A binder for this site on a DUF218 domain-containing protein from Microbacterium had to solve two chemical problems together. The largely helical surface offered leucines, valines and isoleucines to be covered, but among them stood arginines, whose positive charges are costly to bury without a partner. Every structure and effect described here was predicted, and none comes from a binding experiment.

The target sequence was: MILSSLVLSWLWAESVDARASRRWLGRAASMPCTDASSSTLRHAVVVLGYGNTGESANLVNRFRVRAGIRSLDPAADNLLVLCGGPVHSSTSEAVIMQRYARERLGYAGPTVLDTTSRSTRENIAHAIPLIEHADTIAIVSNAPHAEMGREILWHERPDLAAGLVRGAEHRLGEAPVLKILGALRATYAKRTALWRRSSRSITPGPRPPRP

The starting design, a 94-residue minibinder, was: DDDDDDDDREELALLIDSFLSHIFFRVLDFLDDDDDDPSVKFDIVFVAVHVIRFLIPLADNSGGSSRSKIRELVSFLYDFIDDFFKSVARRRRR

The binder met the target with two helices. On helix 1, E10, D17 and D32 formed salt bridges with target R197, R185 and R62, respectively, while binder L20, F24 and L28 covered nonpolar surface. Helix 2 laid F42, F46 and V49 against the target's N-terminal helix, set I52 and I56 on target L184, and paired D60 with target R191. This design served as the current lead when the trials began.

Trial 1 made the swap L14M, and the modelled interaction got weaker. Leucine on binder helix 1 had rested against target L194, whereas methionine only grazed L194 and R197. The branched side chain probably fitted this patch better than the flexible one, and leucine stayed.

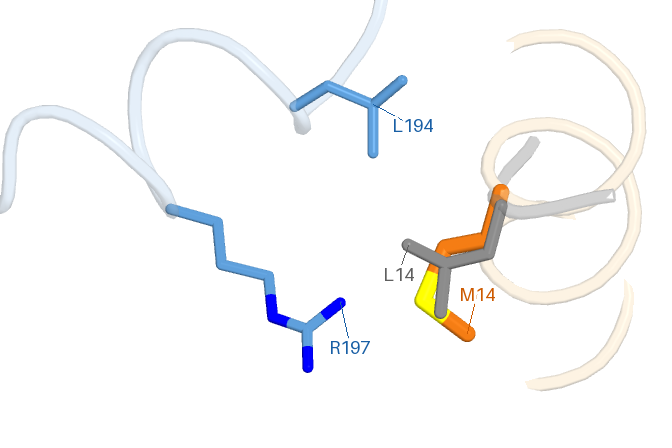
L14M beside target L194 and R197, with the old side chain in gray, the new one in orange and target residues in blue. Only one of the repeated predictions is pictured each time, with dashes for its possible hydrogen bonds; the discussion ignores those that don't recur across predictions.

In trial 2, E10R gave a poorer predicted binder and was dropped. The glutamate had formed a salt bridge with target R197. Arginine still touched that residue but brought positive charge up to positive charge, presumably exchanging attraction for repulsion.

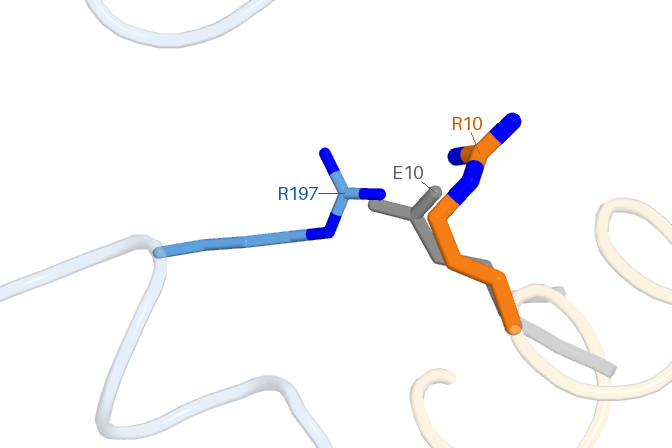
E10R next to target R197.

Trial 3 tested D17G, which made the modelled interaction far weaker. The aspartate on helix 1 had paired with target R185 and leaned on L194; with glycine, no reliable binding arrangement emerged. Glycine offers neither charge nor side-chain surface and also destabilizes helices, so several losses may have combined. D17 was retained.

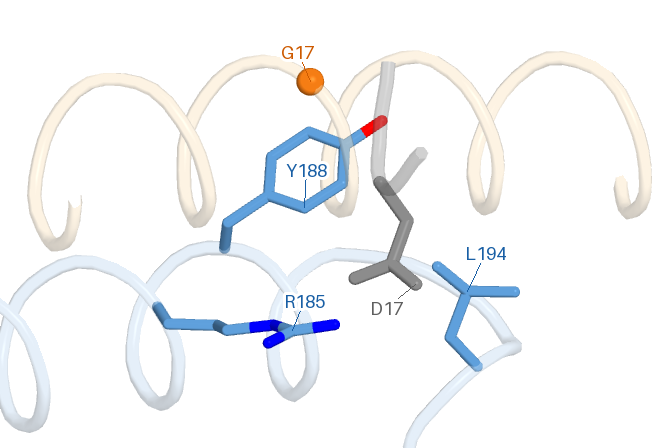
D17G laid onto the earlier design's pose, with target R185, Y188 and L194.

With I52M in trial 4, the modelled interaction got stronger, and the variant became the current lead. Isoleucine on helix 2 had contacted target L184, while methionine reached L181 as well, and binder I56 picked up target T187. A longer, unbranched side chain apparently suited the span between the target's leucines.

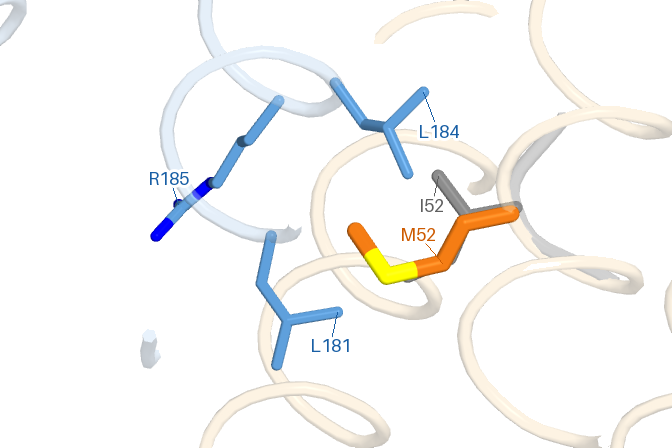
I52M among target L181, L184 and R185.

The swap in trial 5, F25L, left predicted binding about the same. Phenylalanine on helix 1 had lain against Y50 and T53 in a target loop, and leucine kept only Y50. The ring's extra reach seemed to matter little, and the current lead stood.

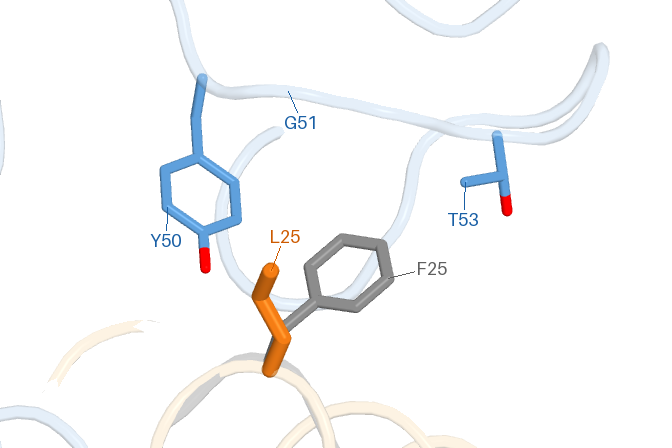
F25L near target Y50, G51 and T53.

Trial 6 introduced I56R and produced a far poorer predicted binder, which was discarded. Isoleucine had nestled against target L184, T187 and R191, but the variant could not be placed with confidence. A long cation was plausibly ill suited to a partly nonpolar spot bordered by a target arginine.

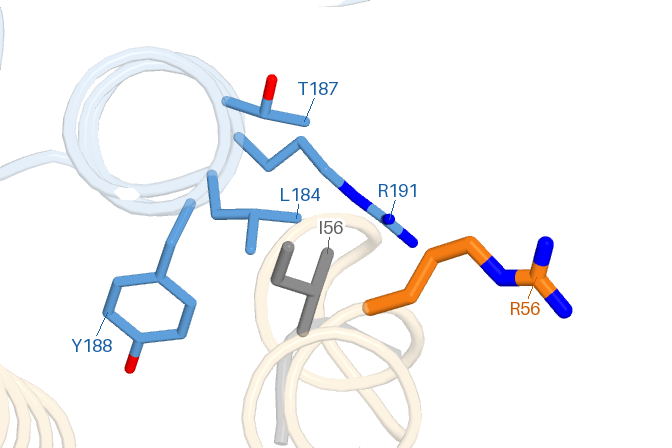
I56R laid onto the earlier design's pose, with target L184, T187, Y188 and R191.

Trial 7 combined E10A+A13V+L55Y+I56V, and the modelled interaction became much weaker. No dependable pose remained. In the current lead, E10 paired with target R197, and A13 sat against target T192 and L194 with a backbone hydrogen bond to Y188. Binder L55 merely brushed target Y188, and I56 lay on target L184. Lost charge pairing or crowding at position 13 could have contributed, but the swaps could not be judged separately, and none was kept.

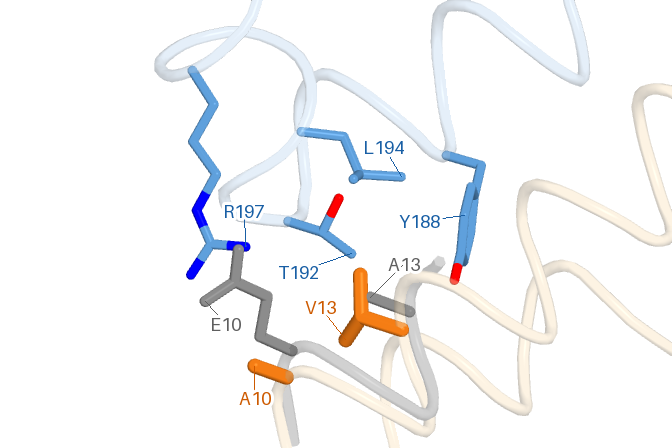
A13V and E10A with target Y188, T192, L194 and R197.

R53S, in trial 8, yielded a better predicted binder and was carried forward. Arginine on helix 2 had hydrogen-bonded to target S5 and touched L184, whereas serine scarcely reached L184. Elsewhere, contact with target R185 passed from binder L20 to F24. These contacts did not readily explain the gain, though removing a positive charge near an arginine-rich surface may have helped.

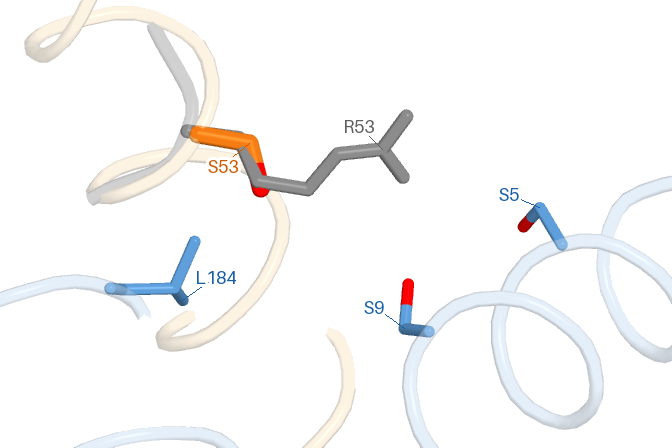
R53S with target S5, S9 and L184.

Trial 9 brought L20F+L28F to helix 1, and the modelled interaction strengthened, making this the current lead. Position 20 had touched target Y188 and now also lay along R185. Position 28 had touched target V60 and L178 and now extended to L59, V177 and L181. The larger rings probably filled the interface more fully, although their shares were unknown and binder A13 lost its backbone hydrogen bond.

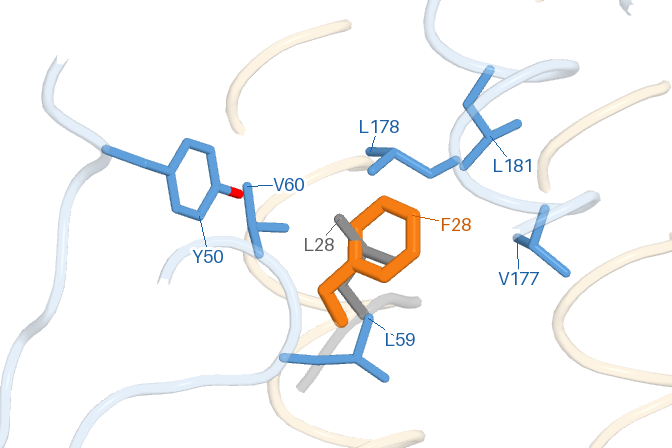
L28F amid target Y50, L59, V60, V177, L178 and L181.

In trial 10, F20W+V49Y+I56R+P57Q made a much poorer predicted binder and was set aside. The variant had no convincing pose. Binder F20 had covered target R185 and Y188, V49 had fitted against target L6 and I180, and I56 against target L184 and Y188; P57 had made no lasting contact. The bulkier aromatics may have crowded the interface, but I56R had already been damaging alone and might have been enough.

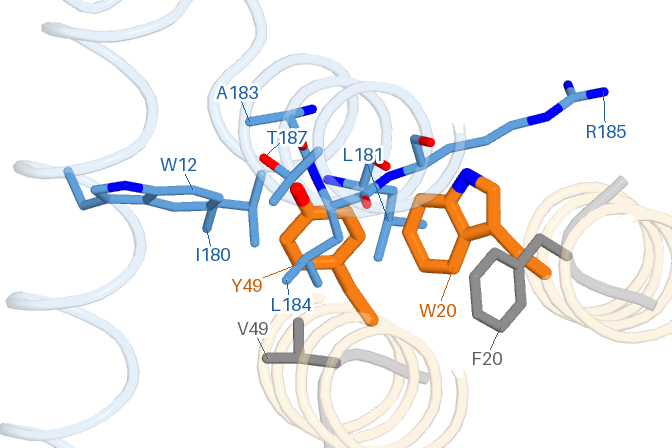
V49Y and F20W laid onto the earlier design's pose, with target residues including W12, I180, L184 and R185.

Trial 11 returned to D17G, now in the current lead, and again the modelled interaction was far weaker. Without the aspartate's salt bridge to target R185 and its contact with L194, the binder's placement was once more uncertain. The swaps gathered since trial 3 evidently could not compensate, so D17 remained.

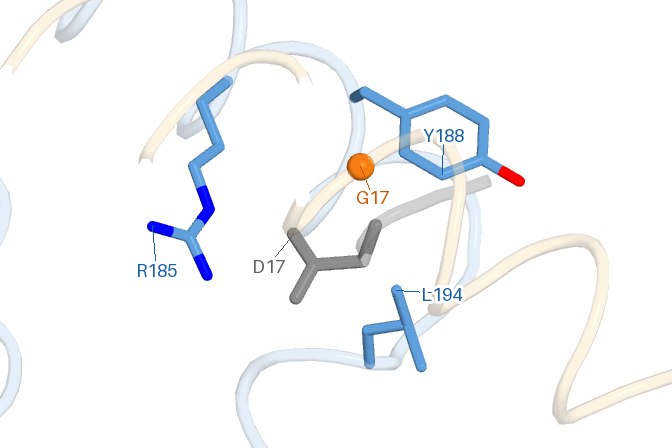
D17G superimposed on the earlier design's pose, beside target R185, Y188 and L194.

For D32L+I56V in trial 12, predicted binding was essentially unchanged, and neither swap was adopted. Binder D32 had formed a salt bridge with target R62 and a hydrogen bond to the backbone of L59; leucine instead rested on target N58 and L59. Valine at binder position 56 kept target L184 and Y188 and added T187, while binder D60 lost its salt bridge to target R191. New nonpolar contact may have offset the lost polar interactions.

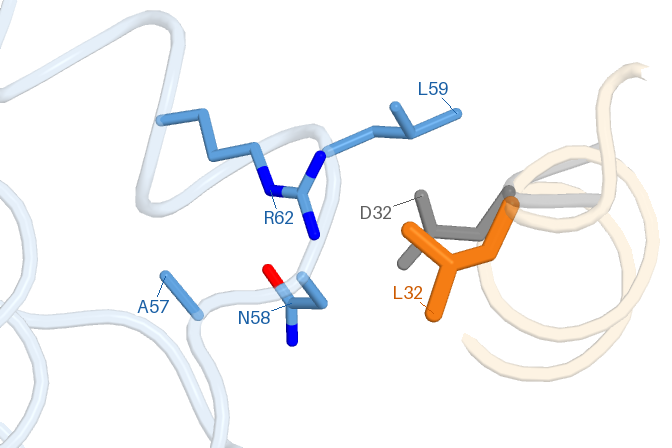
D32L with target A57, N58, L59 and R62.

Trial 13 made the single swap L14D, and the modelled interaction weakened sharply. Leucine's contact with target L194 vanished, the aspartate found no stable partner, and the binder shifted. Binder A13 lost target T192, and binder D17 lost L194. In this setting, giving up a nonpolar contact for an unpaired charge seemed to unsettle its neighbours, and the swap was rejected.

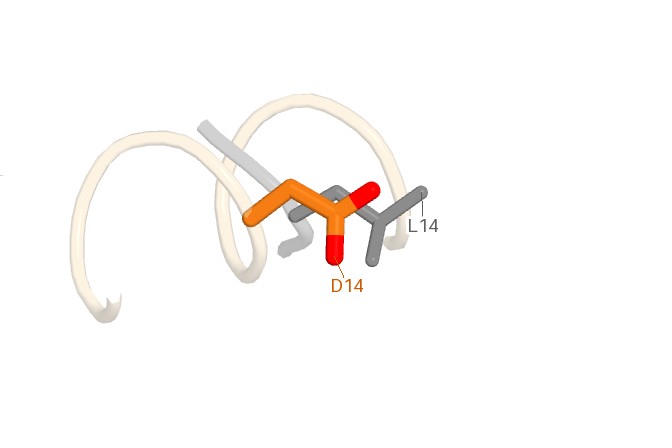
L14D with the old binder laid onto the new pose and no target residue close enough to draw.

After Y78D in trial 14, predicted binding stayed about level. Neither tyrosine nor aspartate at this position on binder helix 3 made a persistent target contact, which probably explained the indifference. The current lead was unchanged.

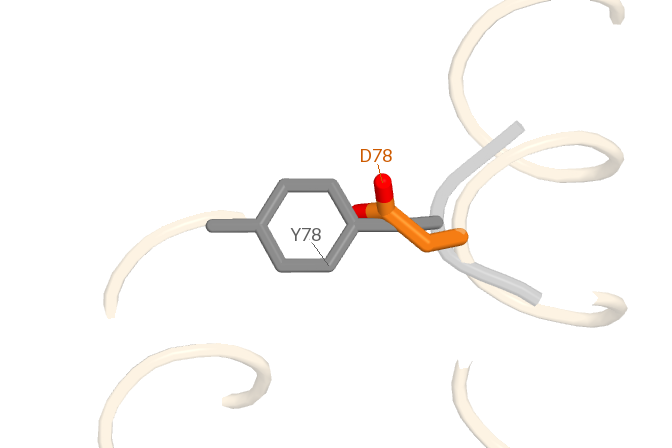
Y78D, with no target residue near enough to be drawn.

Trial 15 paired F20M+D32I, giving a far poorer predicted binder that was not pursued. Methionine preserved phenylalanine's contacts with target R185 and Y188. Isoleucine, however, gave up the aspartate's polar bonds and hardly touched target L59 or R62, while binder F24 lost target R185. Unlike leucine in trial 12, isoleucine offered little packing in return, a possible cause that this pair of swaps could not isolate.

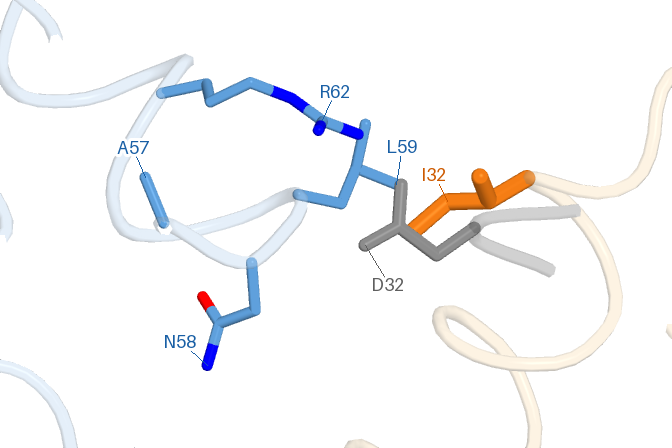
D32I with target A57, N58, L59 and R62.

Trial 16 tested L14D+F20M+S21D+F24I, all on helix 1, and the modelled interaction grew stronger; the variant became the current lead. Binder D14 traded leucine's contact with target L194 for a salt bridge to R197. Where serine had only skimmed target R185, D21 formed a salt bridge with it. Binder M20 retained target R185 and Y188, and I24 retained L181 and R185 but lost G182.

No single swap could be credited. L14D had been harmful alone, yet here its charge found a partner, perhaps because the other swaps changed how the helix settled. The presence of F20M also suggested that methionine was not in itself the trouble in trial 15.

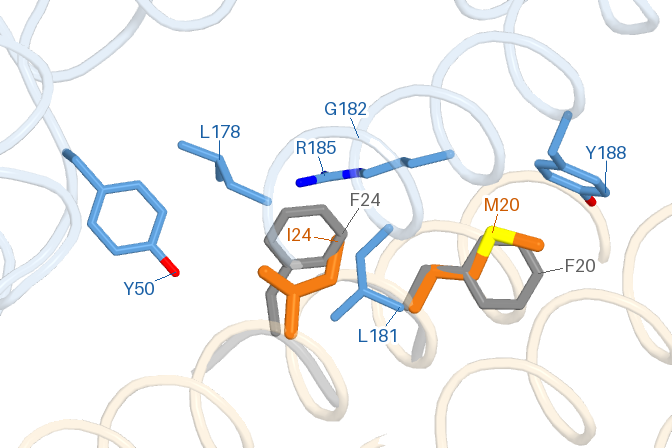
F24I and F20M with target residues including L181, G182, R185 and Y188.

In trial 17, S62H made no appreciable difference to predicted binding and was not kept. This position lay in a binder loop, where neither serine nor histidine engaged the target consistently.

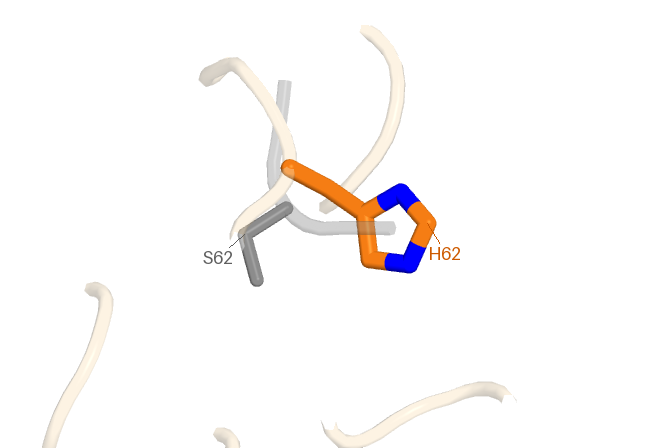
S62H, with no target residue within drawing range.

The best design overall came from trial 16. It was a far better predicted binder than the start, with a confidently modelled interface, and carried L14D+L20M+S21D+F24I+L28F+I52M+R53S.

Its sequence was: DDDDDDDDREELADLIDSFMDHIIFRVFDFLDDDDDDPSVKFDIVFVAVHVMSFLIPLADNSGGSSRSKIRELVSFLYDFIDDFFKSVARRRRR

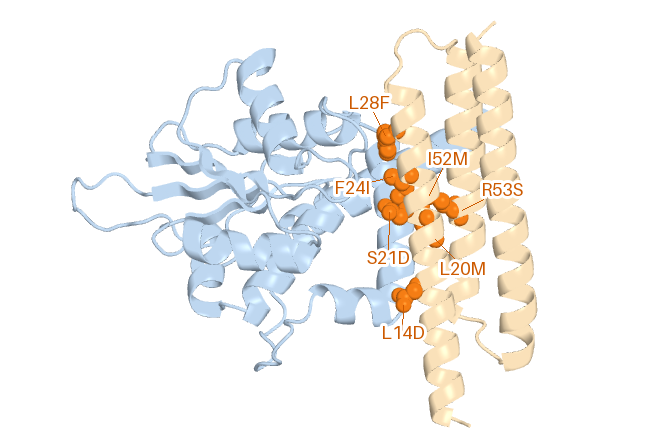
The whole final complex, with the target in pale blue, the binder in pale orange and side chains that differ from the start as orange spheres.

Taken together, the predictions favor a nonpolar core bordered by acidic residues that reach the target's arginines. On binder helix 1, they favor aspartate at 17 against target R185 and, as introduced in combination, aspartate at 21, methionine at 20 over target Y188, isoleucine at 24 and phenylalanine at 28 among target L59, V60, V177 and L178. Binder position 14 suits leucine against target L194, or aspartate only where it can pair with R197.

On helix 2, the favored side chains are methionine at 52 across target L181 and L184, serine rather than arginine at 53, and a branched nonpolar residue at 56. Binder F42, F46 and V49 cover the target's N-terminal helix, while D32 and D60 meet target R62 and R191, although those salt bridges appear replaceable. Binder positions 25, 62 and 78 seem tolerant. The predictions argue against arginine at binder position 10 or 56, glycine at 17, and giving up a nonpolar contact for a charge that has no partner.